Engineer: The target is bis(5'-nucleosyl)-tetraphosphatase (symmetrical) from Paenibacillaceae: MHPFFETEARTFQHSGDTAADVRRFLESHGCPKTAEHSIRVGAEARSLAMRFGADPDAAETAGWLHDSSAIYPSAERAVVARKLGIEVLPEEEAFPMIIHQKLSVAVARDLFGITRQDVLDAIGCHTTLRAPSTLLDRIVFVADKISWDQAGTPPYLAELNAQLEKSLEHGAMAYIGYLWSQKAKLKVVHPWLADAYRDLPAVIARQEVTLPLRNSR

The starting minibinder is: MDEDELDELEELRKFMKAAQKALEAAGSDSTFDVEIPTARGDPFIIRITSDADRDDMAEALELFKSLLDNGDYEEALEEFREYRSQLPPSYI

Structure prediction before any mutation:
């Protein structure tokens, strides 16, 4: 456990039920809407994992914890990241909200005791994805984008849902392509997003060559 | 009006306040950010990058003001949902 978390760890409650622990943690820090969102993302990630052949418990756990650093206001996240020895990119300095994916890895590992590296990795790129990505990374990424927690319908959601009928990766590309086509209007273009945009077509192509085994016809 | 619609009205009012303030601060600039507070604490950030997008936002604000002043809350929410669907992307 990093020393930064020592004070929080003194009052942290481990119940053996990670979902309840996450809800309590977020609610007690004034983040009840994030707690609601995190539970929905956990459920969606489990469903996608069952559908696409990943570990549903791992996916659900990553979904529950993906926004656990919401307790740190965006303006403070670069300072917190540096105290934790986490690299802050120029794009993250310009738009600190995105740092939450990296900070949530530290919270999941050091407060919640998550030891599975695949779970931690999926949390760490849930906003931007990455390249190369794992199946679990893509599941948690898509689950988060489906589980919109603001008013109205996300502009990308209809296309994402349509593309998800083809594959998980087509679904992920619906969101990434939506951002990429309008990248001049983004506050920043995160380098991991750019990497994912360039890599996903190759992932899709490899899957089509290796014979998708889904009964989607 | 149910709680989801009341929450959505509060979001519309926050948007209107943030957008009006951003338009006033930008003056004649057509490149600026609108930072909208959210219930989760992180601001939702919209980047305006053209005169057309600036004018669309100003027209939407006038429409929302008129609908709310007339008590046409459901129509205001429908117009807000349509406008929001056309906004530039932000990271989620």
């Amino acid at each position: 456990m990093h020393p930064f978390f020592e004070t929080e760890a003194r009052t942290f409650q481990h119940s053996g039920d990670t979902a309840a622990d996450v809800r309590r943690f977020l609610e007690s820090h004034g983040c009840p809407k994030t707690a609601e969102h995190s539970i929905r993302v956990g459920a969606e990630a489990r469903s996608l994992a069952m559908r696409f052949g990943a570990d549903p418990d791992a996916a659900e756990t990553a979904g529950w914890l993906h926004d656990s650093s919401a307790i740190y206001p965006s303006a403070e996240r670069a300072v917190v990241a540096r105290k934790l020895g986490i690299e802050v990119l120029p794009e993250e300095e310009a738009f600190p909200m995105i740092i939450h994916q990296k900070l949530s890895v530290a919270v999941a590992r050091d407060l919640f005791g998550i030891t599975r590296q695949d779970v931690l990795d999926a949390i760490g790129c849930h906003t931007t994805l990455r390249a190369p990505s794992t199946l679990l990374d893509r599941i948690v990424f898509v689950a988060d984008k489906i589980s919109w927690d603001q008013a109205g319908t996300p502009p990308y959601l209809a296309e994402l849902n349509a593309q998800l009928e083809k594959s998980l990766e087509h679904g992920a590309m619906a969101y990434i392509g939506y951002l990429w086509s309008q990248k001049a209007k983004l506050k920043v273009v995160h380098p991991w997003l750019a990497d994912a945009y360039r890599d996903l077509p190759a992932v899709i192509a490899r899957q089509e060559v290796t014979l998708p085994l889904r009964n989607s016809r | 009006m149910d709680e989801d619609e009341l929450d959505e009205l509060e979001e519309l009012r926050k948007f209107m306040k943030a957008a009006q303030k951003a338009l006033e601060a930008a003056g004649s600039d057509s490149t600026f950010d609108v930072e909208i507070p959210t219930a989760r604490g992180d601001p939702f950030i919209i980047r305006i990058t053209s005169d057309a997008d600036r004018d669309d936002m100003a027209e939407a604000l006038e429409l929302f003001k008129s609908l709310l002043d007339n008590g046409d809350y459901e129509e205001a929410l429908e117009e807000f949902r349509e406008y929001r669907s056309q906004l530039p992307p932000s990271y989620i």

Analyst: Every structure and every effect of an edit here is inferred from computer predictions, not measured.

Engineer: Does R84K, in the binder's third helix, favour or disfavour binding?

Analyst: It is predicted to disfavour binding, so we keep the starting sequence as the working design. R84 hydrogen-bonds to the backbone of target A151, while the lysine version has no reliable placement on the target. Charge is preserved, so arginine's reach or hydrogen-bonding geometry may be what matters.

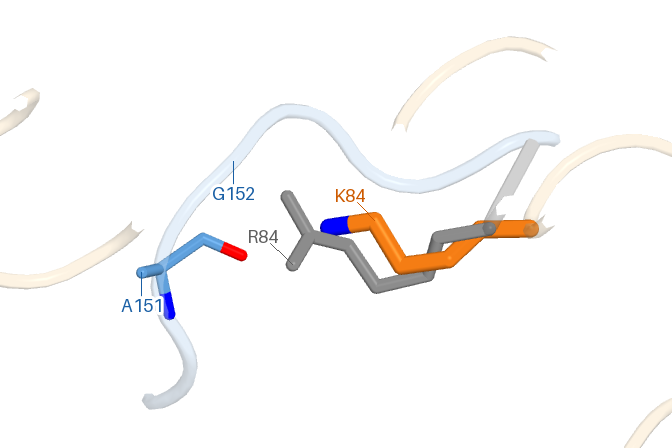
R84K beside target A151 and G152, with the old side chain gray, the new one orange and target residues blue. In every panel, a dashed line is a polar contact in that particular model; the description keeps to bonds found in a majority of the models.

Engineer: How does L87Y, in the loop after that helix, rank against the working design?

Analyst: Level in the prediction, so it isn't kept. Leucine only grazes target Y178. Tyrosine lies against target K185, but binder D53 loses its salt bridge to that lysine, and the two effects may cancel.

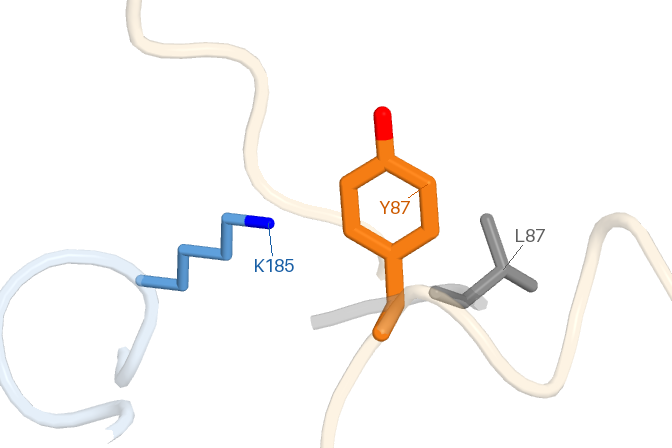
L87Y with target K185.

Engineer: Does A39W, in the loop between the binder's strands, leave binding better or worse?

Analyst: Neither; predicted binding is about equal, and alanine stays. Alanine touches target K33. Tryptophan also reaches target T34 and D149, hydrogen-bonding to the latter's backbone. However, binder R40 stops packing against target K33, T34 and H37, so the ring seems to gain contact at its neighbour's expense.

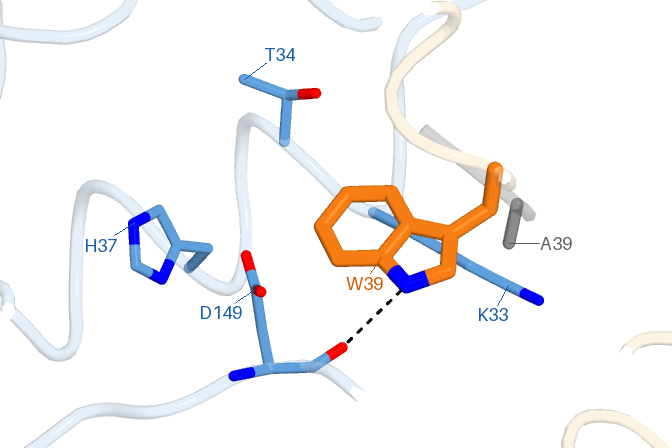
A39W with target K33, T34, H37 and D149.

Engineer: Is E8T, in the first helix, harmful or helpful?

Analyst: Harmful, by the prediction, and we drop it. E8 just brushes target A151 and G152, yet with threonine the model finds no dependable complex. Such light contact doesn't explain the result, though a beta-branched residue may suit the helix less well.

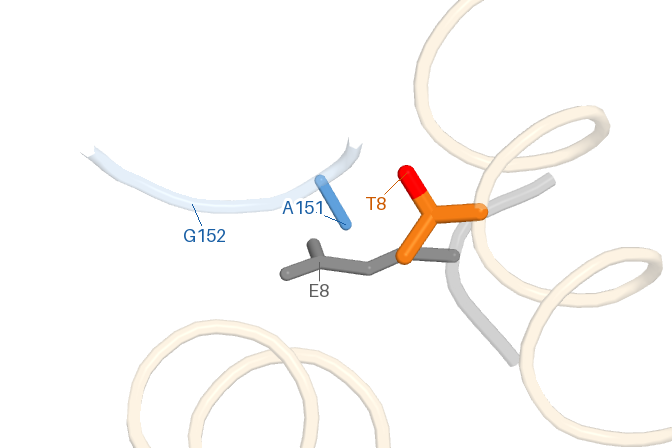
E8T near target A151 and G152.

Engineer: What would you expect from P88Y, in the C-terminal loop?

Analyst: Expect weaker binding, so proline stays. P88 rests against target K185, whereas the tyrosine candidate has no convincing pose. Proline's compact ring restricts the backbone and may hold this loop in a shape that fits the target.

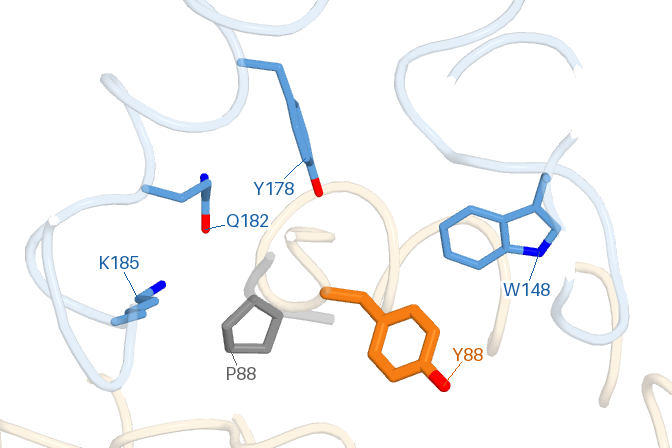
P88Y with target W148, Y178, Q182 and K185.

Engineer: Would I92P, at the binder's last residue, improve our hit?

Analyst: Yes, it is a predicted improvement and becomes the working design. Isoleucine packs against target W148, while proline sits lightly by target I98, T127 and Y175. Binder P43 gains contact with target M97, and binder P89 with target Y156. Meanwhile binder R40 lets go of target T34, and binder Y91 eases off target F95. The benefit may come from how the tail settles, since proline itself touches so little.

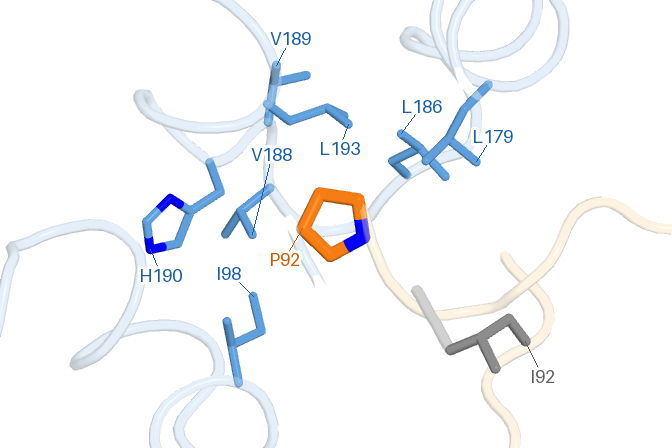
I92P, with the old binder overlaid on the new pose, near target I98, L179, L186, V188 and H190.

Engineer: Does Y91G, just before it, favour or disfavour binding?

Analyst: It strongly disfavours predicted binding and is discarded. In the working design, Y91 only skims target F95, T127, L179 and L186, though it packed against them at the start. With glycine, the binder's position becomes uncertain. Removing the ring probably leaves this largely hydrophobic patch uncovered and loosens the tail.

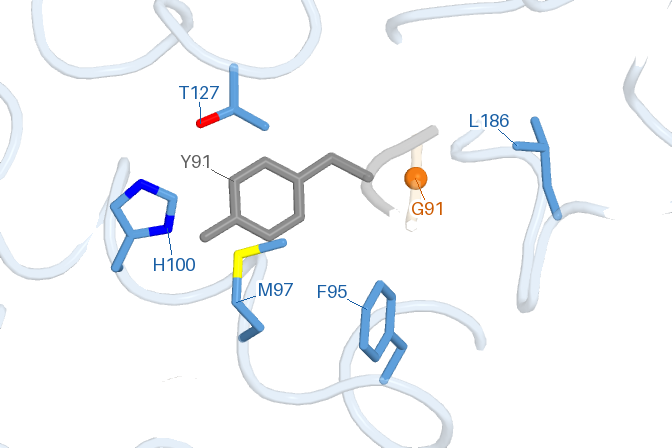
Y91G with target F95, M97, H100, T127 and L186.

Engineer: Where does R40V, in the loop between the strands, rank?

Analyst: Far below the working design in the prediction, so arginine stays. R40 forms salt bridges with target D67 and D149, hydrogen-bonds to target H37, and packs against H37 and K33. The valine candidate yields no trustworthy complex. A short, uncharged side chain presumably cannot reach or pair with those aspartates.

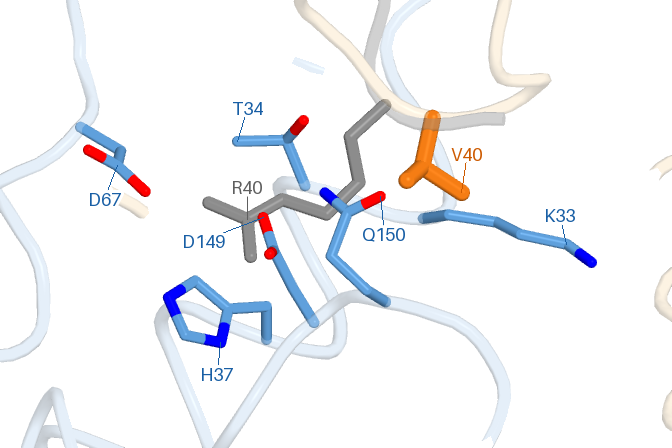
R40V with target K33, T34, H37, D67, D149 and Q150.

Engineer: Does S90N, in the tail, leave binding better or worse?

Analyst: Predicted binding is about equal, so we keep serine. It hardly meets target F95, whereas asparagine packs against target F95 and L186 and hydrogen-bonds to the backbone of target K185 and K187. Binder F44, I45 and Y91 gain contacts too. But binder D7 loses a salt bridge to target K33, and binder F80 and R81 leave target A151 and G152. It looks like an even trade.

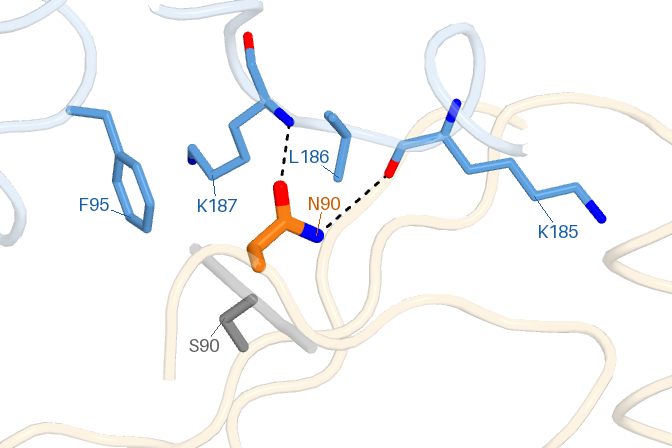
S90N with target F95, K185, L186 and K187.

Engineer: Is L87I harmful or helpful?

Analyst: Harmful in the model, and not carried forward. Leucine and isoleucine both only graze target P155 and Y178, so the contacts offer no explanation. Branching closer to the backbone might disturb the loop.

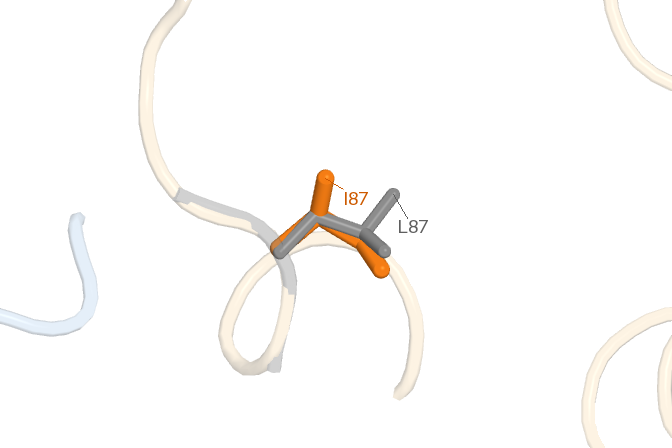
L87I, with no target residue close enough to be drawn.

Engineer: What would you expect from P88I?

Analyst: Expect much weaker binding; proline stays again. P88 now nestles against target Y178, Q182 and K185, and with isoleucine the model cannot place the binder reliably. Neither an aromatic nor an aliphatic replacement serves, which suggests that proline's shape matters more than hydrophobic bulk.

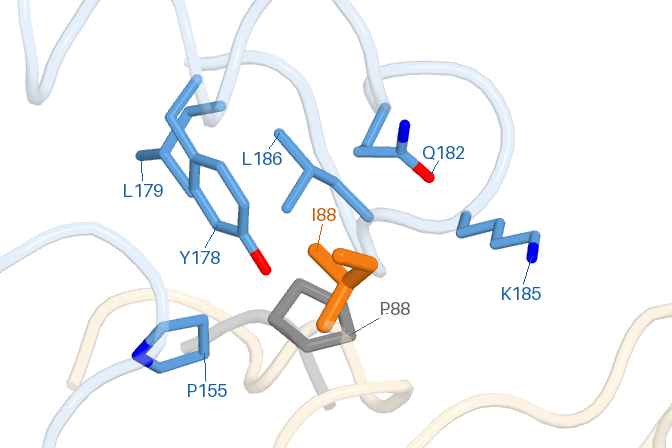
P88I with target P155, Y178, L179, Q182, K185 and L186.

Engineer: Would P92R improve our hit?

Analyst: No, it is a predicted setback, and we leave it out. In place of proline's light contacts, arginine makes a salt bridge with target D149 and hydrogen-bonds through its own backbone to target T127. Binder R40 and L87 also gain hydrogen bonds. However, binder P43 leaves target M97, binder F80 leaves target A151, and binder R47 loses its hydrogen bond to the backbone of target L186. The new pairing apparently doesn't repay that rearrangement, perhaps because binder R40 already pairs with D149.

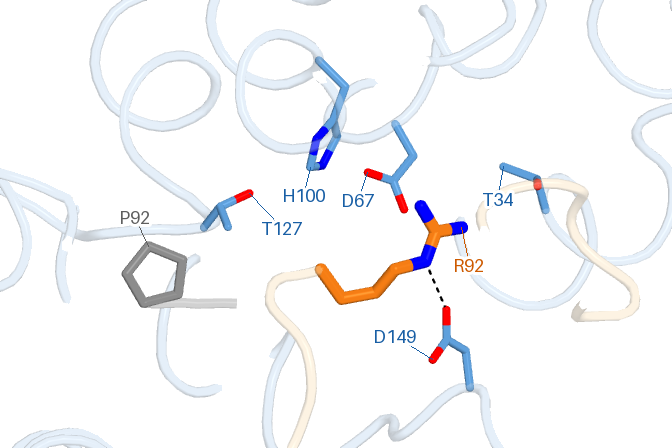
P92R, with the old binder overlaid on the new pose, near target T34, D67, H100, T127 and D149.

Engineer: Does F44W, in the second strand, favour or disfavour binding?

Analyst: It strongly favours predicted binding and joins I92P in the working design. Either ring only brushes target Q150, so the effect is probably indirect. Binder R40 gains a hydrogen bond to target T34, and binder I45 packs against target K187. Binder R47 swaps its hydrogen bond to the backbone of target L186 for a backbone-to-backbone one with target K185. The larger ring may seat the strand better, although binder D7 and F80 lose their contacts with target K33 and A151.

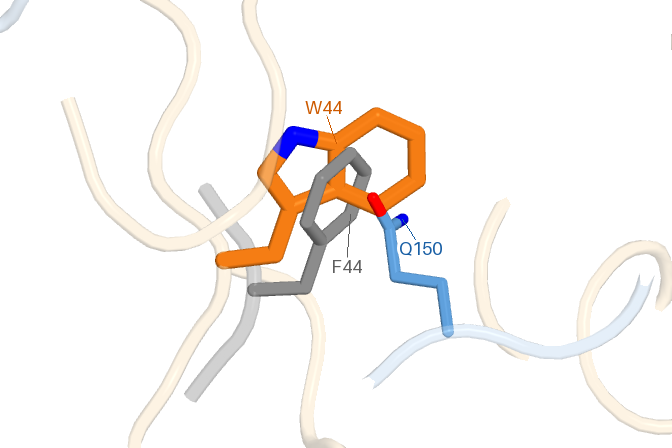
F44W beside target Q150.

Engineer: How does L87Y rank on this background?

Analyst: Far below the working design in the prediction, so leucine stays. The backbone of L87 now hydrogen-bonds to target Y178. Tyrosine packs against target K185 instead, and although binder D7 regains its salt bridge, binder S85 loses its backbone hydrogen bond to Y178. The new contacts of binder I45 and R47 with target K187 and K185 go too. An edit that was neutral earlier seems costly once it has this network to disrupt.

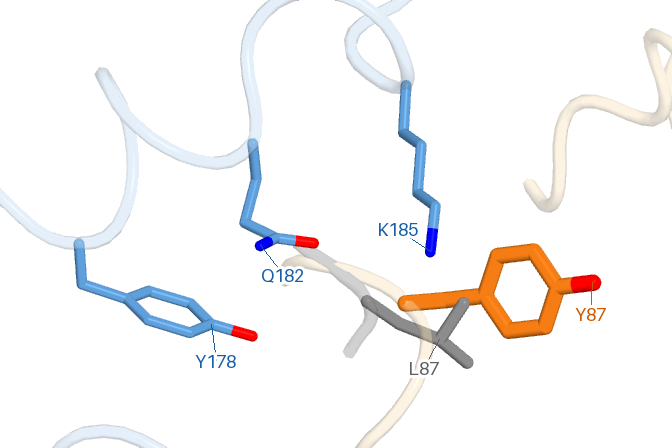
L87Y with target Y178, Q182 and K185.

Engineer: Does F80Y, in the third helix, leave binding better or worse?

Analyst: Better, as modelled, and it enters the working design. Neither ring keeps a steady contact with the target, so any benefit from the hydroxyl is likely indirect. In the tail, binder Y91 gains packing against target H100 and binder P92 against target L179, while binder P89 leaves target Y156 and Y178. Binder R47 also no longer sits close to target K187, which may relieve repulsion between their positive charges.

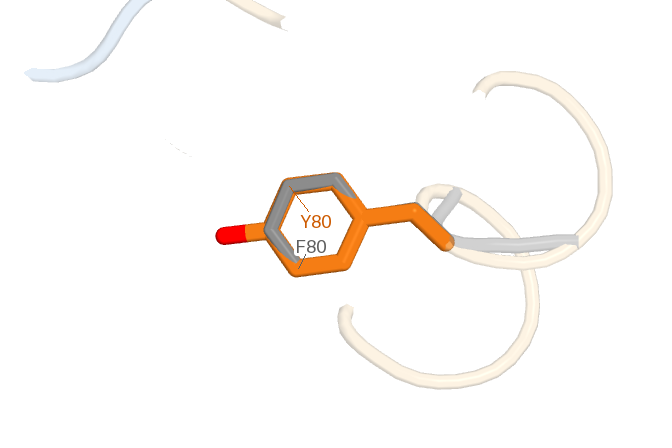
F80Y, with no target residue near enough to be drawn.

Engineer: Is D53E, in the second helix, harmful or helpful?

Analyst: Very harmful, according to the prediction, so aspartate stays. D53 now scarcely touches target K185, while the longer glutamate packs against it. That alone doesn't explain the drop, but it might crowd a lysine that binder R47 and P88 also use.

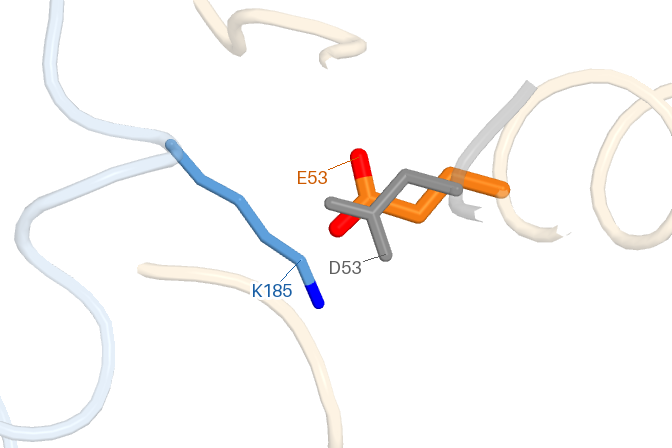
D53E with target K185.

Engineer: Which design comes out best overall?

Analyst: The one carrying F44W, F80Y and I92P, which is predicted to bind far better than the start and has a confidently modelled interface. Its sequence is: MDEDELDELEELRKFMKAAQKALEAAGSDSTFDVEIPTARGDPWIIRITSDADRDDMAEALELFKSLLDNGDYEEALEEYREYRSQLPPSYP

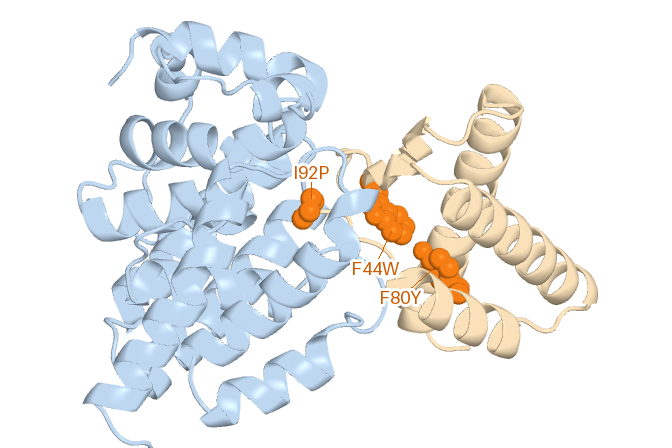
The final complex, with the target pale blue, the binder pale orange and the side chains that differ from the start as orange spheres.

Engineer: What does this target want from a binder?

Analyst: The predictions favour a long, positive side chain at binder R40 to pair with target D67 and D149, and arginine at binder position 84 for the backbone of target A151. They favour a proline-rich tail with an aromatic residue: binder P88 against target Q182, K185 and L186, binder Y91 against target M97 and H100, and binder P92 against target F95, L179 and L186. Binder D33 and D42 form salt bridges with target K187 and R77, though no candidate tests them.

At binder positions with little direct contact, the predictions prefer W44 and Y80, and keeping E8, D53 and L87. They argue against stripping the side chain at 91, shortening it at 40, replacing proline at 88, or putting arginine at 92. Above all, they discourage extra bulk near target K185, where a new contact can come at the cost of the hydrogen bonds around it.